Side-chain swaps in a minibinder against ribonuclease P protein component

The target is ribonuclease P protein component from Bacteroidota, possibly one domain of it.

Target sequence: MKFDLKKSERIHHRDEIQMLFTKGKTFVDFPFRVIYLSVPKETEAVKIAVSIPKKKIKKAVDRNLLKRRTKEAYRLNKHSLKSAIAKQEFTLLIMFIFQSKEILPFMEIQDKINRILLRLEKLYGKTD

Starting binder sequence: SLKEELEEELTKLFDKTNRLGNKFFKEAEKEVKEKLKKGEITEDEADETLIDLVVEKLVETFFPSAKKIIKIQKALEKLEQ

All structures and binding effects described here are computed predictions, not measurements.

In trial 1, one would expect the p.Val54Tyr + p.Pro64Glu variant to bind far more weakly than the parent sequence, meaning the best design so far. Both swaps lie in the binder's second helix. Position 54 leaves target Phe21 for Arg14 and Ile17, position 64 loses its backbone hydrogen bond to target Arg33, and the binder shifts. Tyrosine may be too bulky for the site valine occupies.

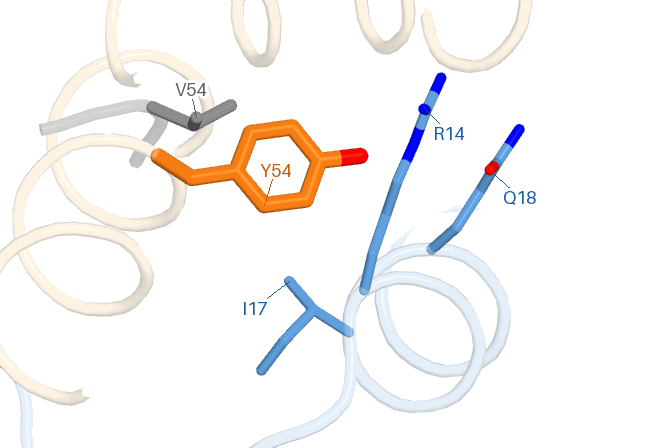
The p.Val54Tyr swap near target Arg14, Ile17 and Gln18, with the old binder laid onto the new pose (old side chain gray, new orange, target blue). Each close-up shows one of several predicted models, with close polar atoms joined by dashes; the text goes by what most predictions agree on, which may be fewer bonds.

Once p.Glu48Leu + p.Pro64Glu + p.Ile69Ala + p.Ile70Glu is made in trial 2, the predicted interaction is severely undermined. Leucine cannot keep the salt bridge from binder Glu48 to target Lys71, and the bond to target Arg33 again disappears. Replacing both isoleucines also strips most of the hydrophobic cover from target Val28.

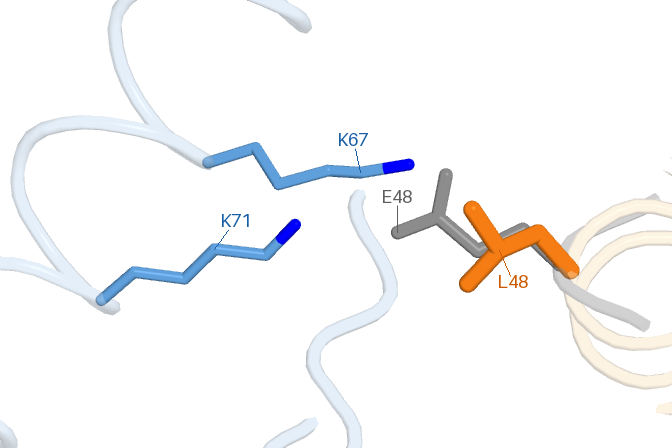
The p.Glu48Leu swap with target Lys67 and Lys71.

Taken as a pair, p.Phe25Leu + p.Glu29Lys in trial 3 appears to strongly disfavor predicted binding. In the binder's first helix, Phe25 spans target Arg14, Ile17 and Gln18, whereas leucine reaches only Gln18. The new lysine also brings positive charge near target Arg14, plausibly a further cost.

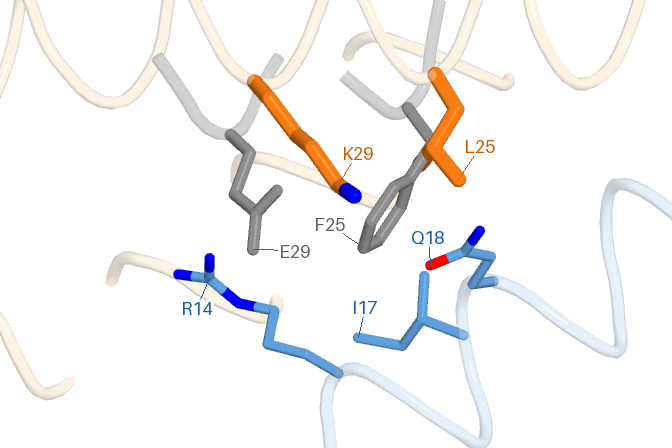
The p.Phe25Leu + p.Glu29Lys swaps with target Arg14, Ile17 and Gln18.

Trial 4, p.Lys26Leu + p.Val32Tyr, gives essentially no predicted change from the parent sequence, which is retained. Binder position 26 grazes target Gln18 either way, and position 32 loses only a marginal contact with target Arg14. The salt bridge from binder Asp47 to that arginine also lapses, suggesting it is dispensable.

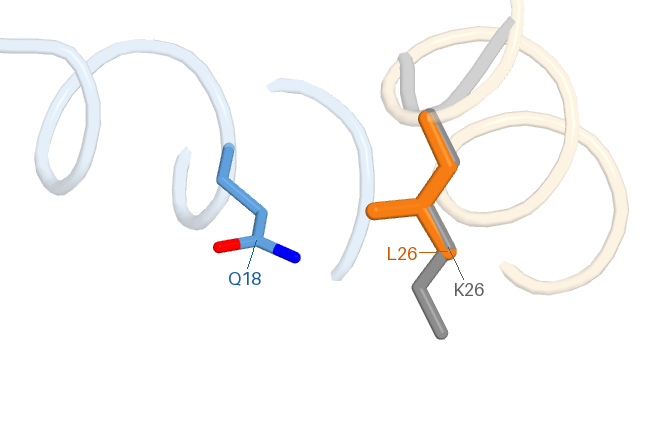
The p.Lys26Leu swap with target Gln18.

In trial 5, one would expect the p.Asp47Ser + p.Leu50Phe variant to bind much more weakly than the parent sequence. Originally, binder Asp47 meets target His12 and Arg14, and binder Leu50 rests against target Arg14 and Ile17. The variant cannot be placed reliably, so crowding by phenylalanine is only a conjecture.

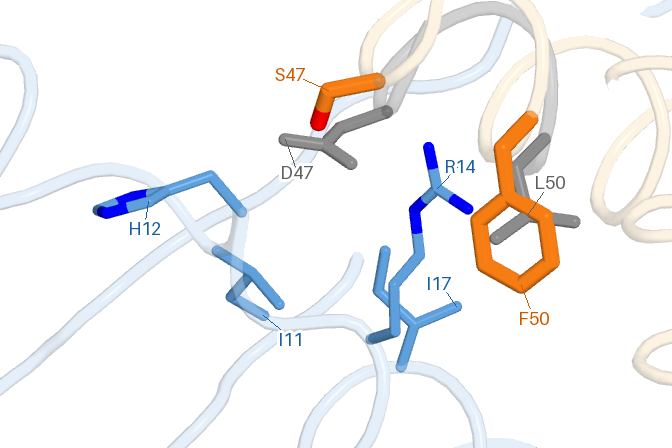
The p.Asp47Ser + p.Leu50Phe swaps laid onto the earlier pose, with target Ile11, His12, Arg14 and Ile17.

With p.Val32Pro + p.Pro64Val in trial 6, the modelled interaction is greatly weakened. Neither new residue holds a steady contact, and the binder moves, losing its link to target Arg33 and forming salt bridges with target Lys7 and Arg10. Proline lacks a backbone amide hydrogen and may disrupt the first helix.

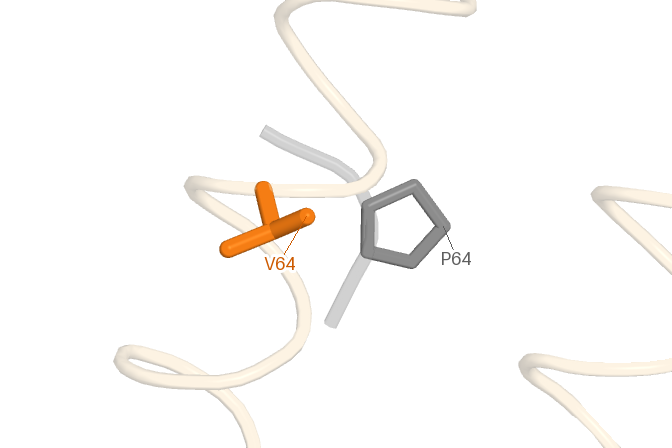
The p.Pro64Val swap, with the old binder laid onto the new pose and no target residue close enough to draw.

As a set, p.Phe25His + p.Val32Thr + p.Glu56Thr + p.Gln73Arg in trial 7 appears to sharply disfavor computed binding. The binder adopts a different pose, in which histidine only brushes target Arg14 and neither threonine keeps a contact, abandoning the loop at target Pro53 and Lys54. Position 73 trades its hydrogen bond to the backbone of target Val28 for one to Lys23. No single swap can be blamed.

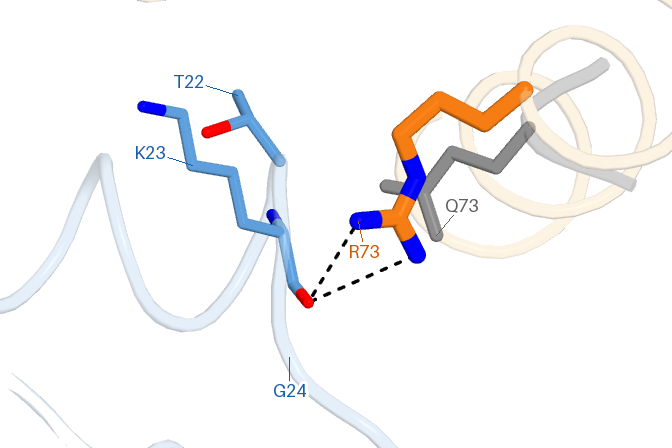
The p.Gln73Arg swap with target Thr22, Lys23 and Gly24, the old binder laid onto the new pose.

Trial 8, p.Phe25Ile + p.Glu56Asp, is a large predicted regression from the parent sequence. Isoleucine touches target Gln18 and Phe21 but gives up Arg14 and Ile17. The shorter aspartate keeps the backbone hydrogen bond to target Lys54 but misses Pro53. Similar chemistry with less reach seems insufficient at one or both sites.

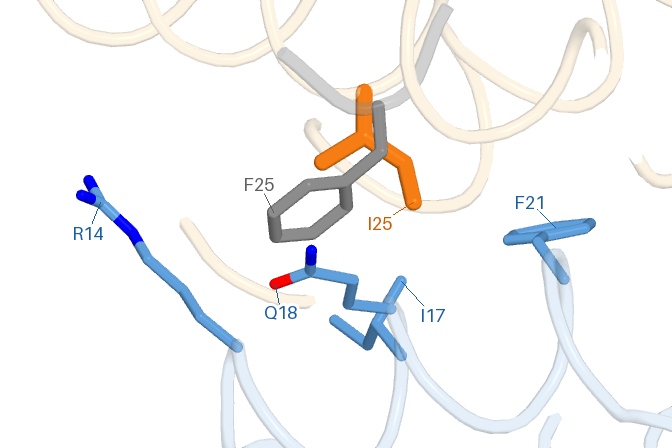
The p.Phe25Ile swap with target Arg14, Ile17, Gln18 and Phe21.

In trial 9, one would expect the p.Lys26Ala + p.Val32Ala + p.Val54Ile + p.Val59Pro variant to bind far less tightly than the parent sequence. The alanines remove only glancing contacts, and isoleucine still lies against target Phe21. Position 59, however, loses target Pro53 and Lys55, and the binder shifts, perhaps because proline distorts the second helix.

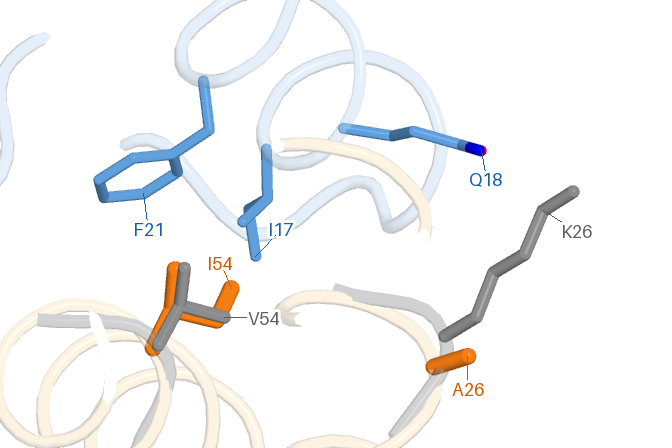
The p.Val54Ile and p.Lys26Ala swaps with target Ile17, Gln18 and Phe21.

Once p.Glu56Thr + p.Pro64Tyr is made in trial 10, the predicted interaction is badly undermined. The swaps replace binder residues that hydrogen-bond to the backbone of target Lys54 and to target Arg33. No dependable pose emerges, so new contacts cannot explain the result.

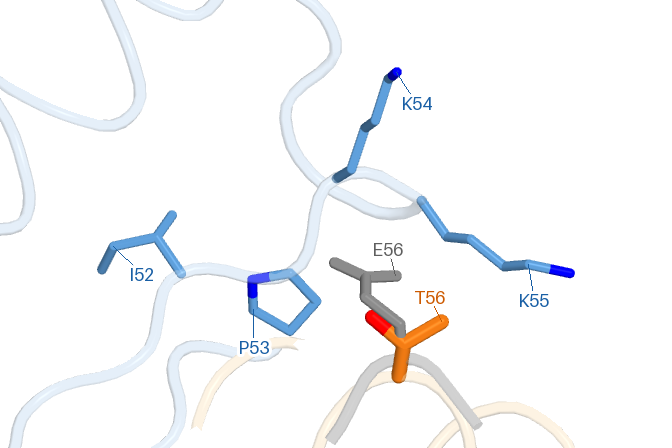
The p.Glu56Thr swap with target Ile52, Pro53, Lys54 and Lys55.

Taken together, p.Val54Thr + p.Ile69His in trial 11 appears to favor predicted binding, and this variant becomes the parent sequence. Threonine, close to valine in shape, stays against target Phe21. Where isoleucine touches target Val28, histidine lies along Thr26 and Phe27 on the same strand and hydrogen-bonds to target Arg33. Binder Glu77 also gains a salt bridge with target Arg119. A ring that both packs and bonds may explain the gain, though neither swap is tested alone.

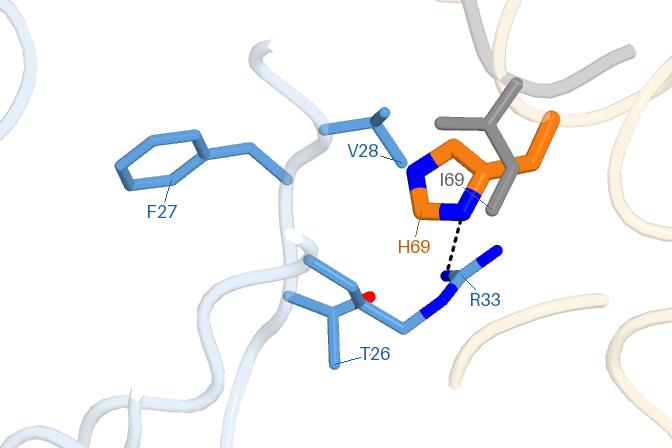
The p.Ile69His swap with target Thr26, Phe27, Val28 and Arg33.

Trial 12, p.Phe14Asp + p.Asn22Lys, is a predicted improvement on the parent sequence and is carried forward. Aspartate replaces phenylalanine's packing against target Thr26 with a hydrogen bond to its backbone, which plausibly suits an exposed strand edge. Lysine rests on target Thr22 as asparagine does, and binder Asn18 regains a hydrogen bond to the backbone of target Gly24.

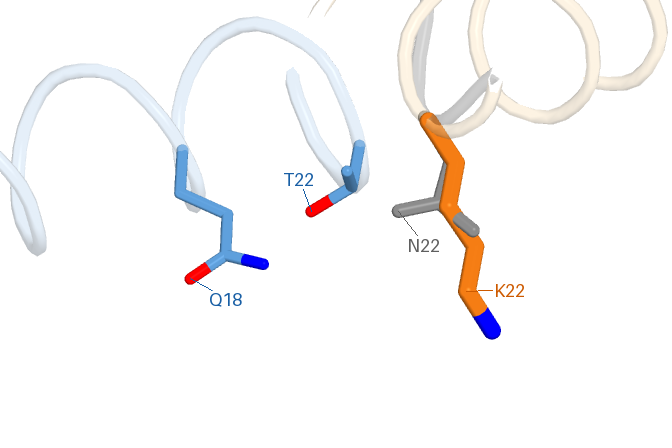
The p.Asn22Lys swap with target Gln18 and Thr22.

In trial 13, one would expect the p.Asn18Gln + p.Ala66Ser variant to bind about as tightly as the parent sequence, which stays in place. The longer glutamine hydrogen-bonds to the backbone of target Lys23 as well as Gly24, and serine bonds to target Gln99. Lost packing on target Arg14 and Lys67 may offset these additions.

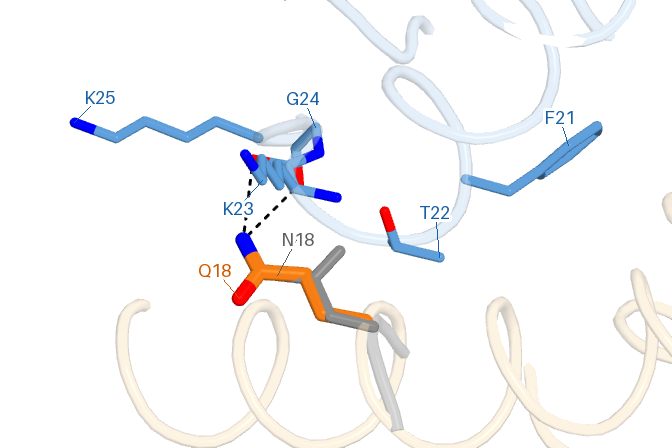
The p.Asn18Gln swap with target Phe21 through Lys25.

Once p.Leu13Val + p.Asn18Gln + p.Phe62Leu + p.Phe63Ala is made in trial 14, the modelled interaction is strengthened, and all these swaps are kept. Valine comes just within reach of target Thr26, and glutamine again bonds to the backbone of target Lys23 and Gly24. Alanine gives up the contacts of binder Phe63 with target Arg33 and Ile97, while the previously unengaged position 62 takes over at Arg33. Given trial 13, glutamine alone is unlikely to account for the gain, and reduced bulk may help.

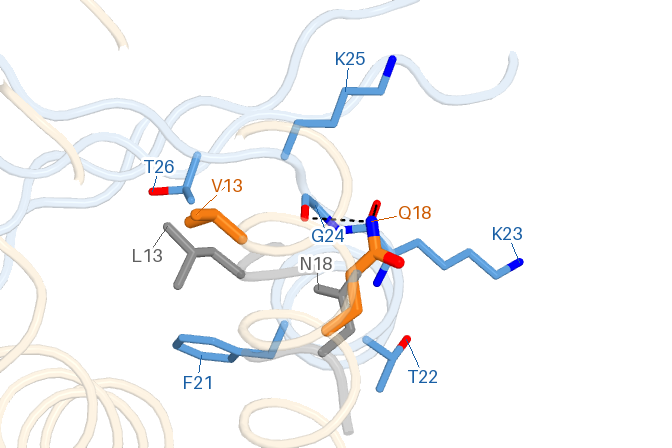
The p.Asn18Gln and p.Leu13Val swaps with target Phe21 through Thr26.

As a pair, p.Gly21Trp + p.Glu48Trp in trial 15 appears to strongly disfavor predicted binding. Position 21, formerly just touching target Phe21, now meets Ile35, and position 48 exchanges its salt bridge with target Lys67 for packing on Arg10, Ala49 and Lys71. The binder shifts and loses its hold on target Lys25 and Thr26, suggesting that the large rings displace it.

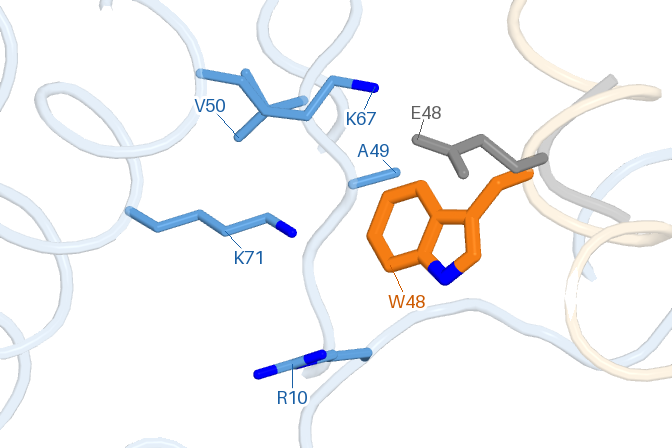
The p.Glu48Trp swap with target Arg10, Ala49, Val50, Lys67 and Lys71.

Trial 16, p.Thr17Asn + p.Gln18Tyr + p.Ile70Trp + p.Gln73Met, is a steep predicted regression from the parent sequence. Tyrosine keeps glutamine's backbone bonds and packs more broadly, but asparagine leaves target Thr26 and tryptophan moves from target Val28 to Phe30. Methionine cannot maintain the hydrogen bond to the Val28 backbone, and binder Asp14 loses its bond to target Thr26. The added packing apparently cannot replace these strand anchors.

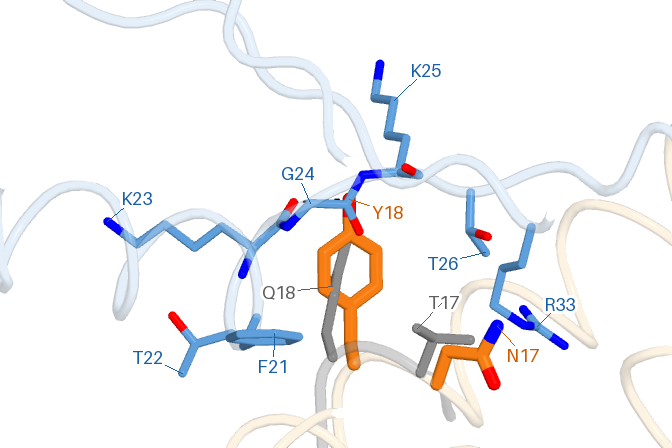
The p.Gln18Tyr and p.Thr17Asn swaps with target Phe21 through Thr26 and Arg33.

In trial 17, one would expect the p.Glu60Lys + p.Leu62Asn + p.His69Ile + p.Gln73Tyr variant to bind far more weakly than the parent sequence. Charge reversal at position 60 removes a salt bridge with target Lys55. Asparagine loses the packing on target Arg33, and isoleucine loses the hydrogen bond to it. Tyrosine still touches target Phe27 but makes no bond to the Val28 backbone. Each loss could contribute.

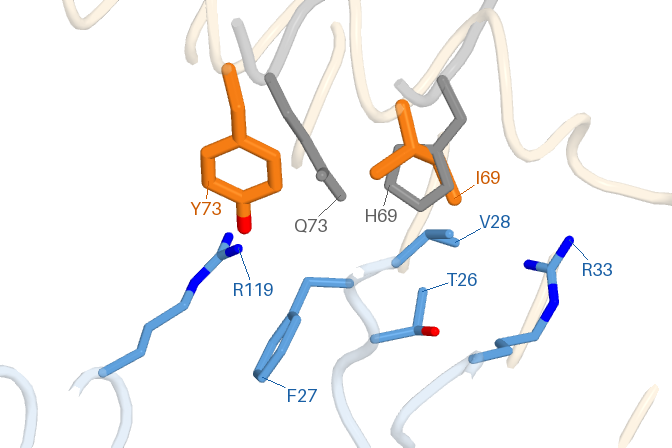
The p.His69Ile and p.Gln73Tyr swaps with target Thr26, Phe27, Val28, Arg33 and Arg119.

The best design overall is that of trial 14, which also carries the swaps from trials 11 and 12. Its interface is modelled with confidence, and it is predicted to bind far better than the starting design.

Final binder sequence: SLKEELEEELTKVDDKTQRLGKKFFKEAEKEVKEKLKKGEITEDEADETLIDLTVEKLVETLAPSAKKHIKIQKALEKLEQ

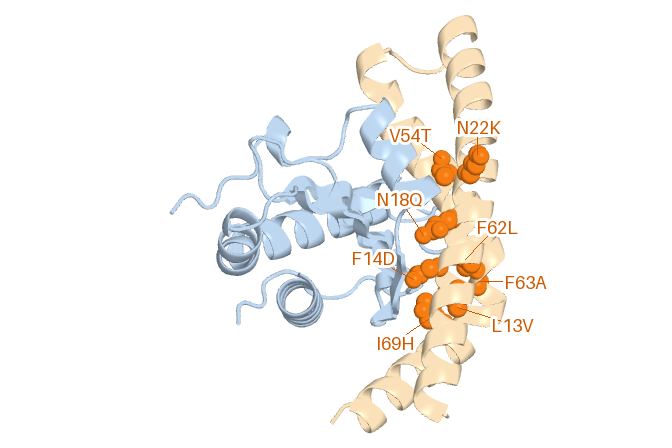
The whole final complex, with the target pale blue, the binder pale orange and side chains that differ from the start as orange spheres.

The predictions favor a binder that covers the hydrophobic patch at target Ile17, Phe21, Met95 and Ile97, using a broad aromatic ring at binder position 25, a compact threonine at 54 and aliphatic side chains at 50, 51, 55, 58 and 59. Along target Lys23 to Val28, they favor polar groups that reach the backbone, as binder Asp14, Gln18 and Gln73 do, with binder Ile70 covering Val28. Binder His69 and Leu62 engage target Arg33. Acidic binder residues at 29, 48, 60 and 77 complement target Arg14, Lys67, Lys55 and Arg119, while binder Glu56 holds the loop backbone at target Lys54 and Lys55.

Because every trial combines swaps, what to avoid is inferred. The predictions disfavor new prolines within the helices, replacement of binder Pro64, smaller side chains at 25 or 56, large rings at 21, 48, 50, 54 or 70, loss of the backbone bond from position 73, and lysines facing the target's positive charges.